# Reshaping a minibinder for a bacterial four helix bundle protein

The target is a bacterial four helix bundle protein: MDANEKHTEGFIPAHGGYRNLITFQKAEIIYDGTVFFCNRYFSRYDRTKEQMIQAARSGKQNIAEASMASATSKETEIKLTNVARASLEELLIDYEDFLRTNKLTRWDRNHRLSLRFDELNKTPNATYDTFKKAIEHEDAEISANVLRSLSKVNIYLLGQQIISLEKAFIKEGGLRERMMHARLQYRNKK

The starting binder: NEEKLKLKLNYIAWFIRKIIKLLKSLIKIINDDDDDDDEIQNLIRQIKIYLRALIMTIKEYEKKAN

This is the structural model for those sequences.
């Protein structure tokens, strides 16, 4: 085997490991649900529709890109995970704005259906079908609140992921930085 | 601790550099005859997301500095 890197013929395949991430799976459900929601509640020409769909897409795509970067740069992985979280925060605000401007109620954690959504969010190997009845519900209040709940949970999970990645990066970076400072101090004493 | 604060400052700088690059690209499209509305909307969307990431990171920095 050549000591230099081996370049795979043609295309370097996408890192399939991100499809196993809970945060990616939820982002996929959120994206599909946002497309359905926007098609039902916004006209084709509404700029909000395009903005919401693209925020959901950006959340999903940046999780995948962060995972693909993990093999080469942990700093890039952290930065892209932060972008994914910010994208979903934009989407969360859009659902909250929808509820408020349509005079619908944003449910707190103690609401009966919020408790049910919390249970659904803990479902192992969840898919769109897990949330389909709520996402595609005729009542816009239910539909917006379940998508808000999914978004909020995924933002939290991404935050925990960032904390874990930061701890690992700081441990590696701290060792390199101490070595650099020791070298500079030695040279300056000459 | 100080290592986490330094890391947050590195993210802040990185997000600022990305925003500056995106703003320069937007200005270039506006100044050129290539008025692709889809590309302009795409750049504006990216700028908004990076601004959000920047604001969230600044808030985290402020909490850690306390």
């Amino acid at each position: 085997m050549d000591a230099n890197e081996k370049h795979t013929e043609g295309f370097i395949p996408a890192h399939g490991g991100y499809r196993n991430l809970i945060t990616f799976q939820k982002a996929e459900i959120i994206y599909d649900g946002t497309v359905f929601f926007c098609n039902r509640y916004f006209s084709r020409y509404d700029r909000t529709k395009e903005q919401m769909i693209q925020a959901a897409r950006s959340g999903k795509q940046n999780i995948a890109e962060a995972s693909m970067a993990s093999a080469t740069s942990k700093e890039t992985e952290i930065k892209l995970t932060n972008v994914a979280r910010a994208s979903l925060e934009e989407l969360l605000i859009d659902y909250e704005d929808f509820l408020r401007t349509n005079k619908l109620t944003r449910w707190d954690r103690n609401h009966r259906l919020s408790l049910r959504f919390d249970e659904l969010n803990k479902t192992p190997n969840a898919t769109y079908d897990t949330f389909k009845k709520a996402i595609e519900h005729e009542d816009a209040e239910i539909s917006a609140n379940v998508l808000r709940s999914l978004s909020k949970v995924n933002i939290y999970l991404l935050g925990q992921q960032i904390i874990s990645l930061e701890k690992a990066f700081i441990k590696e970076g701290g060792l390199r930085e101490r070595m650099m400072h020791a070298r500079l101090q030695y040279r300056n004493k000459k | 601790n100080e290592e986490k604060l330094k890391l947050k400052l590195n993210y802040i700088a990185w997000f600022i550099r990305k925003i500056i690059k995106l703003l320069k690209s937007l200005i270039k499209i506006i100044n050129d005859d290539d008025d692709d509305d889809d590309e302009i909307q795409n750049l504006i969307r990216q700028i908004k997301i990076y601004l959000r990431a920047l604001i969230m990171t600044i808030k985290e920095y402020e909490k850690k500095a306390n």

All structures here are computer-generated, and the effects on binding are predicted from them rather than measured.

## The surface around target K79 and A86

The first mutant changes the binder's F to L at position 15 and M to N at position 56. Engineered into the starting design, the pair is predicted to preserve binding. F15 rests on target N82 and M56 on target R85 and A86, but the mutant docks differently. L15 has no steady partner, and N56 hydrogen bonds to the target backbone at N39, R40 and F42. The starting design remains the template, the best design so far, on which each new mutant is built.

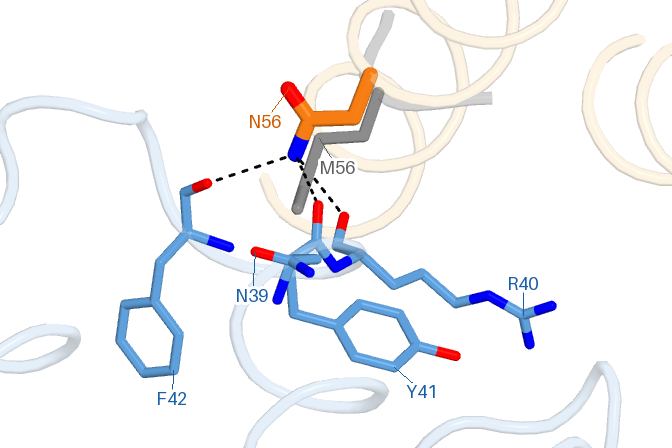
M (gray) to N (orange) at position 56, with target N39, R40, Y41 and F42 in blue and the old binder laid onto the new pose. Only one of the repeated predictions is pictured each time, with dashes for its possible hydrogen bonds; the text follows the consensus of the predictions, so the two can differ.

Given W to E at position 14, the model expects greatly diminished binding. W14 lies against target K79, whereas the mutant cannot be docked reliably. Glutamate could in principle pair with lysine, but a broad ring against the lysine's carbon chain seems to matter more.

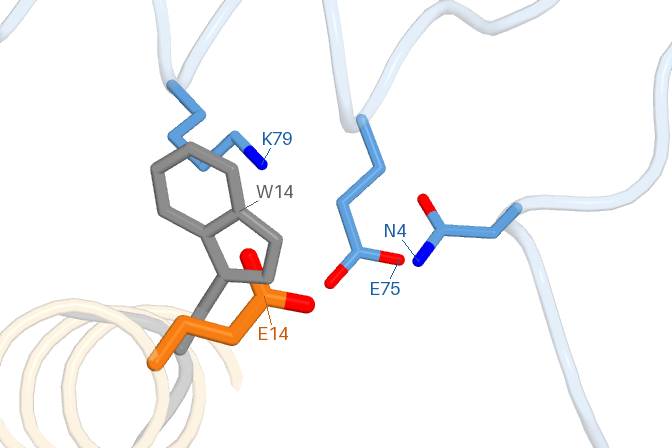
W to E at position 14, with target N4, E75 and K79.

The mutant with M to Y at position 56 should bind far less tightly than the template. Flexible methionine fits against target R85 and A86, and with tyrosine no convincing complex emerges. The rigid ring may be too bulky here.

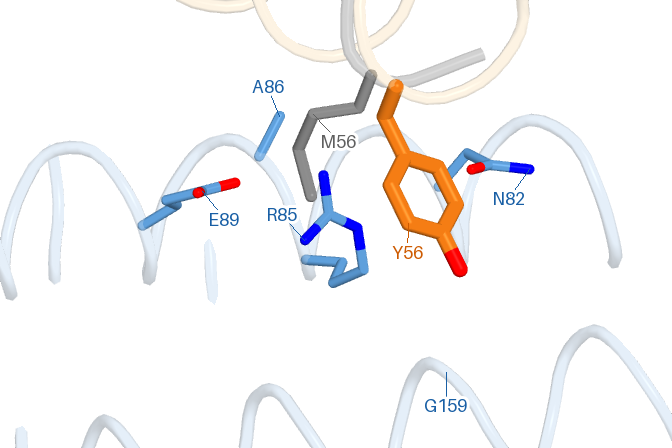
M to Y at position 56, with target N82, R85, A86 and E89.

Engineered into the template, Y to L at position 50 is predicted to preserve binding. Y50 sits against target V83, which leucine only grazes, and binder F15 loses its contact with target N82. Neither contact appears essential, but with nothing gained, Y50 stays.

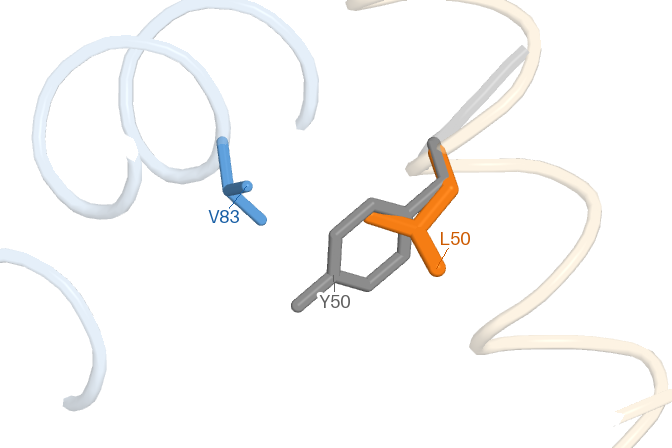
Y to L at position 50, with target V83.

## The second helix and the target's polar residues

Given K to Y at position 6 and R to H at position 52, the model expects much weaker binding. K6 has no steady target contact, while R52 lies across target A86, E89 and E90 and forms a salt bridge with E90. The mutant finds no dependable placement. Histidine, shorter and mostly uncharged, is the likelier culprit, though neither change is tested alone.

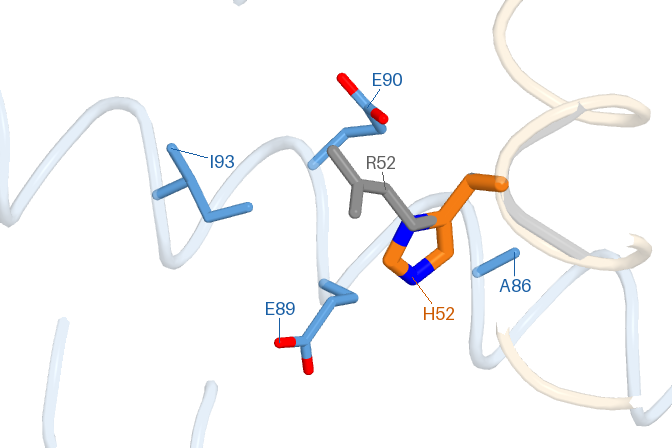
R to H at position 52, laid onto the template's pose, with target A86, E89, E90 and I93.

The mutant with D to S at position 38 should bind more tightly than the template. D38 has no steady partner, and serine just brushes target E50. So light a contact explains little, and the benefit may come from removing a negative charge near that glutamate. S38 joins the template.

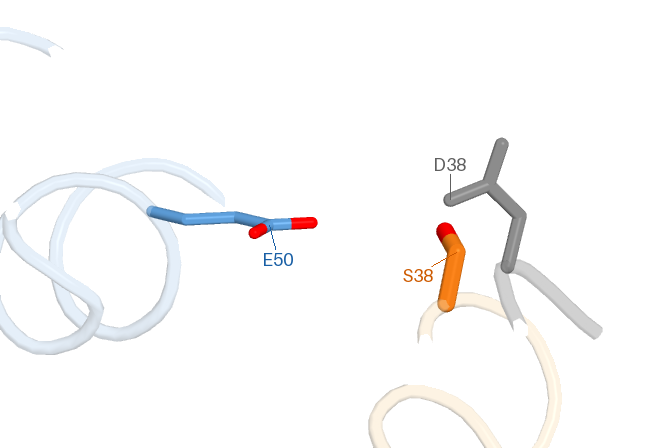
D to S at position 38, with target E50.

Built into this new template, R to E at position 45 sharply loosens predicted binding. R45 leans on target Q54, and after the charge reversal the model cannot place the binder with confidence. Repulsion from acidic target residues such as E90 is a plausible cause. R45 stays.

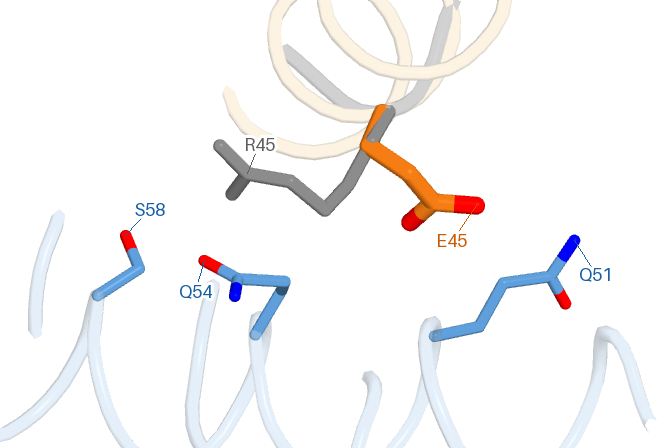
R to E at position 45, laid onto the template's pose, with target Q51, Q54 and S58.

## The contacts at target I170 and S87

Given E to R at position 3 and I to K at position 49, the model expects greatly diminished binding. Position 3 leaves target I170 for G173 and gains a salt bridge with target E177, while position 49 shifts from target A86 and S87 to V83. Binder F15 also loses target N82, and binder R52 loses its salt bridge to target E90. A charge may be unwelcome in isoleucine's place, but the two effects cannot be separated. Both changes are dropped.

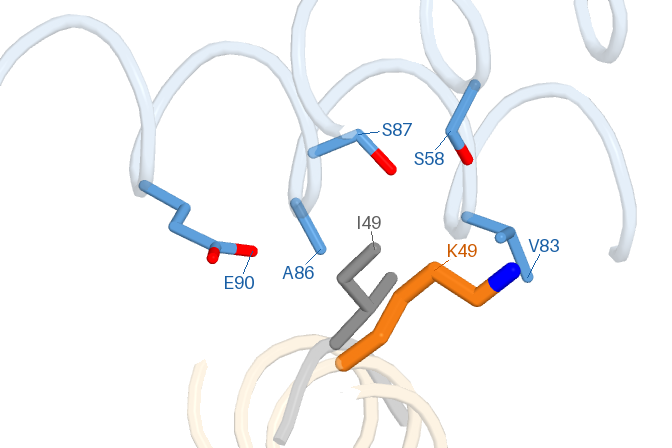
I to K at position 49, with target V83, A86, S87 and E90.

The mutant with K to M at position 4 should bind more tightly than the template. Lysine touches target I170, while methionine settles against both I170 and E166. An uncharged, oily side chain probably makes a better neighbor for isoleucine. M4 is carried forward.

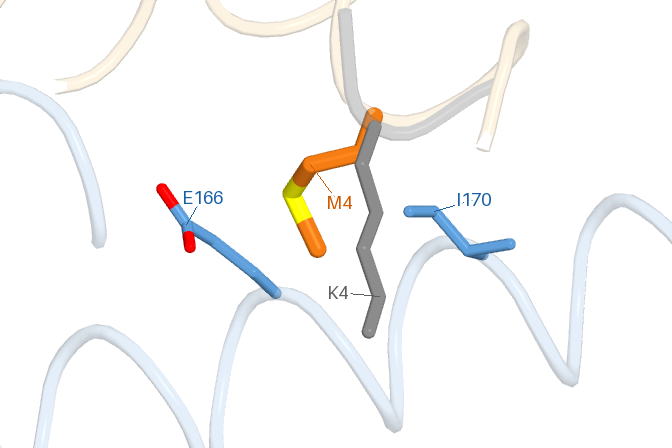
K to M at position 4, with target E166 and I170.

## The polar patch from target R47 to Q54

Engineered into the template, Q to N at position 41 and N to S at position 42 are predicted to tighten binding. Q41 rests on target R47. N41 keeps that contact, adds target Q51, and hydrogen bonds to target E50 and Q51. Position 42, previously without a steady partner, now hydrogen bonds to target Q54 through both backbone and side chain. Binder I49 also picks up target A86. The shorter polar side chains seem to line up better with this patch, and the template takes them as a pair.

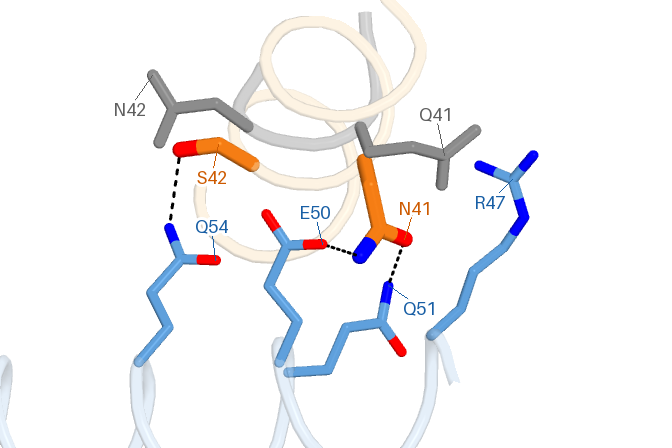
Q to N at position 41 and N to S at position 42, with target R47, E50, Q51 and Q54.

## The contacts at target I78 and E89

Given Y to I at position 11 and M to N at position 56, the model expects improved binding. Isoleucine keeps tyrosine's contacts with target I78 and K79 but gives up target E166, hydrogen bond included. Position 56 trades its contacts with target R85 and A86 for a hydrogen bond to E89. Meanwhile, binder F15 reaches target V83, and binder K48 and I49 meet target E90.

Smaller side chains may let the helices seat more closely. Both changes enter the template, though neither can claim the credit: N56 brings no predicted gain when paired with L15.

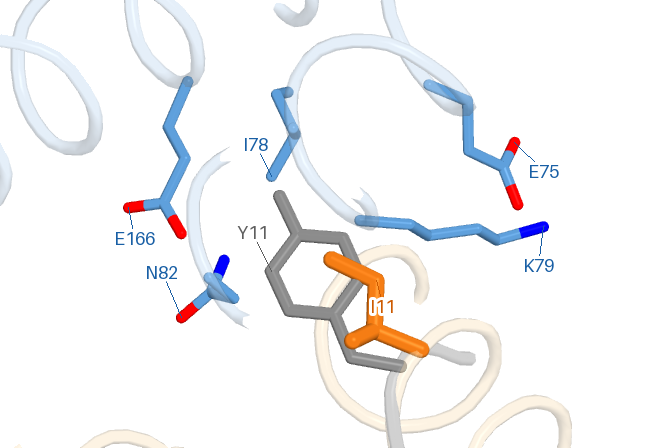
Y to I at position 11, with target I78, K79 and E166.

## The edges of the interface

The mutant with N to D at position 31 and I to E at position 44 should bind about as well as the template. Position 31 has no steady target contact either way. I44 skims target Q51, whereas E44 forms a salt bridge with target R47. Binder N41 gains a hydrogen bond to target R47, and binder R45 reaches target A55 but loses a salt bridge with target E90. The gains and loss may cancel, and the template stands.

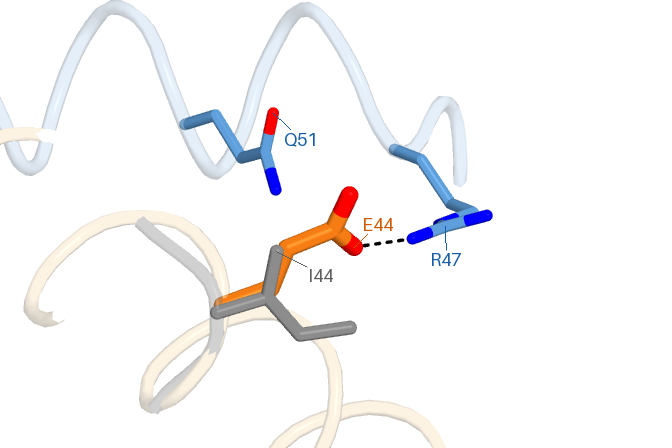
I to E at position 44, with target R47 and Q51.

Engineered into the template, K to R at position 48 preserves predicted binding. Both residues lie against target E90 and form a salt bridge with it, so either positive side chain seems to serve. K48 stays.

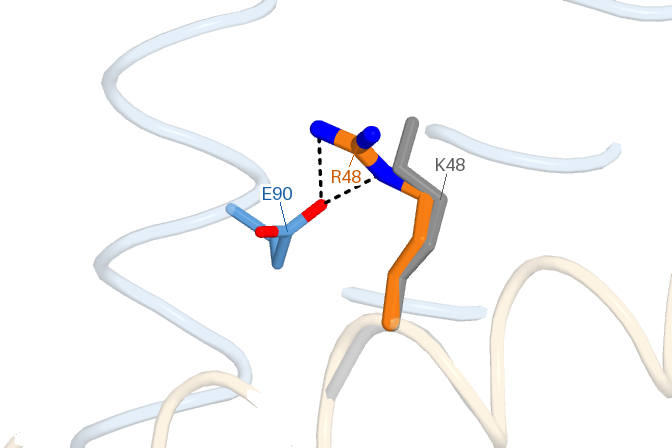
K to R at position 48, with target E90.

Given L to I at position 5, the model expects essentially unaltered binding. Neither side chain engages the target steadily, and L5 is retained.

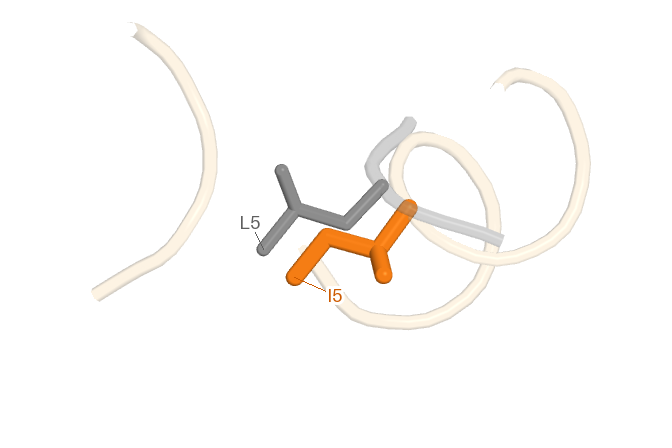
L to I at position 5, with no target residue close enough to draw.

The mutant with N to S at position 10 should bind about as well as the template. A glancing contact with target E75 becomes a hydrogen bond, which may be worth little more than bonding to water. The change is not kept.

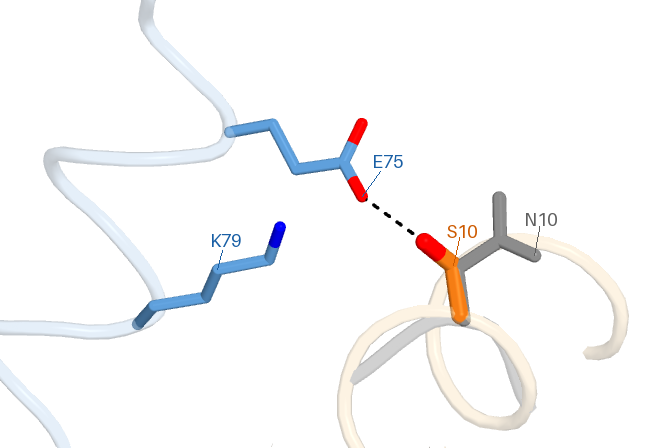
N to S at position 10, with target E75 and K79.

Built into the template, D to E at position 37 and K to R at position 48 are predicted to preserve binding. D37 forms a salt bridge with target R47, while E37 has no steady partner. R48 maintains the bridge to target E90, though binder I49 slips away from that residue. The contacts do not explain why these losses are tolerated. The template is unchanged.

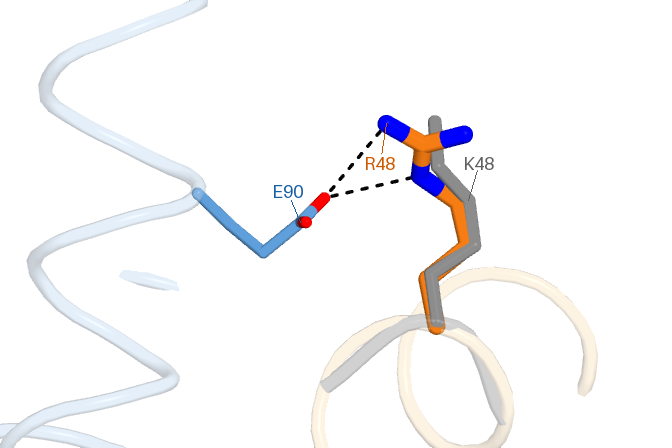
K to R at position 48 in the double mutant, with target E90.

## The whole interface

The best design overall: NEEMLKLKLNIIAWFIRKIIKLLKSLIKIINDDDDDDSEINSLIRQIKIYLRALINTIKEYEKKAN

It carries M4, I11, S38, N41, S42 and N56, and is predicted to bind far better than the starting design, through a confidently modelled interface.

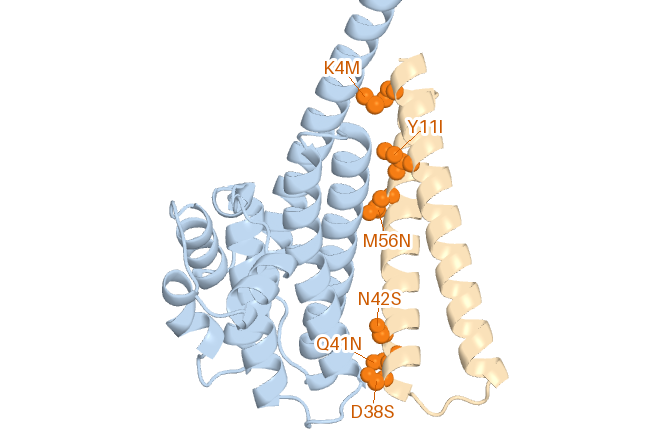
The final complex, with the target pale blue, the binder pale orange and side chains that differ from the start as orange spheres.

On the binder's first helix, the predictions favor a largely hydrophobic face: M4 against target I170, L7 against target F169, I11 against target I78, and the ring of W14 against target K79.

On the second helix, they favor small polar side chains at 38, 41 and 42 that hydrogen bond to target E50, Q51 and Q54. Positive residues at 45, 48 and 52 gather around target E90, with R45 also reaching target D94. Nonpolar I49 covers target A86 and S87, and N56, adopted alongside I11, bonds to target E89.

The predictions argue against glutamate at binder positions 14 or 45 and tyrosine at 56. Less directly, from paired changes, they also warn against histidine at 52 and lysine at 49. An extra salt bridge or hydrogen bond does not guarantee a predicted gain, especially when a bridge to target E90 is lost along the way.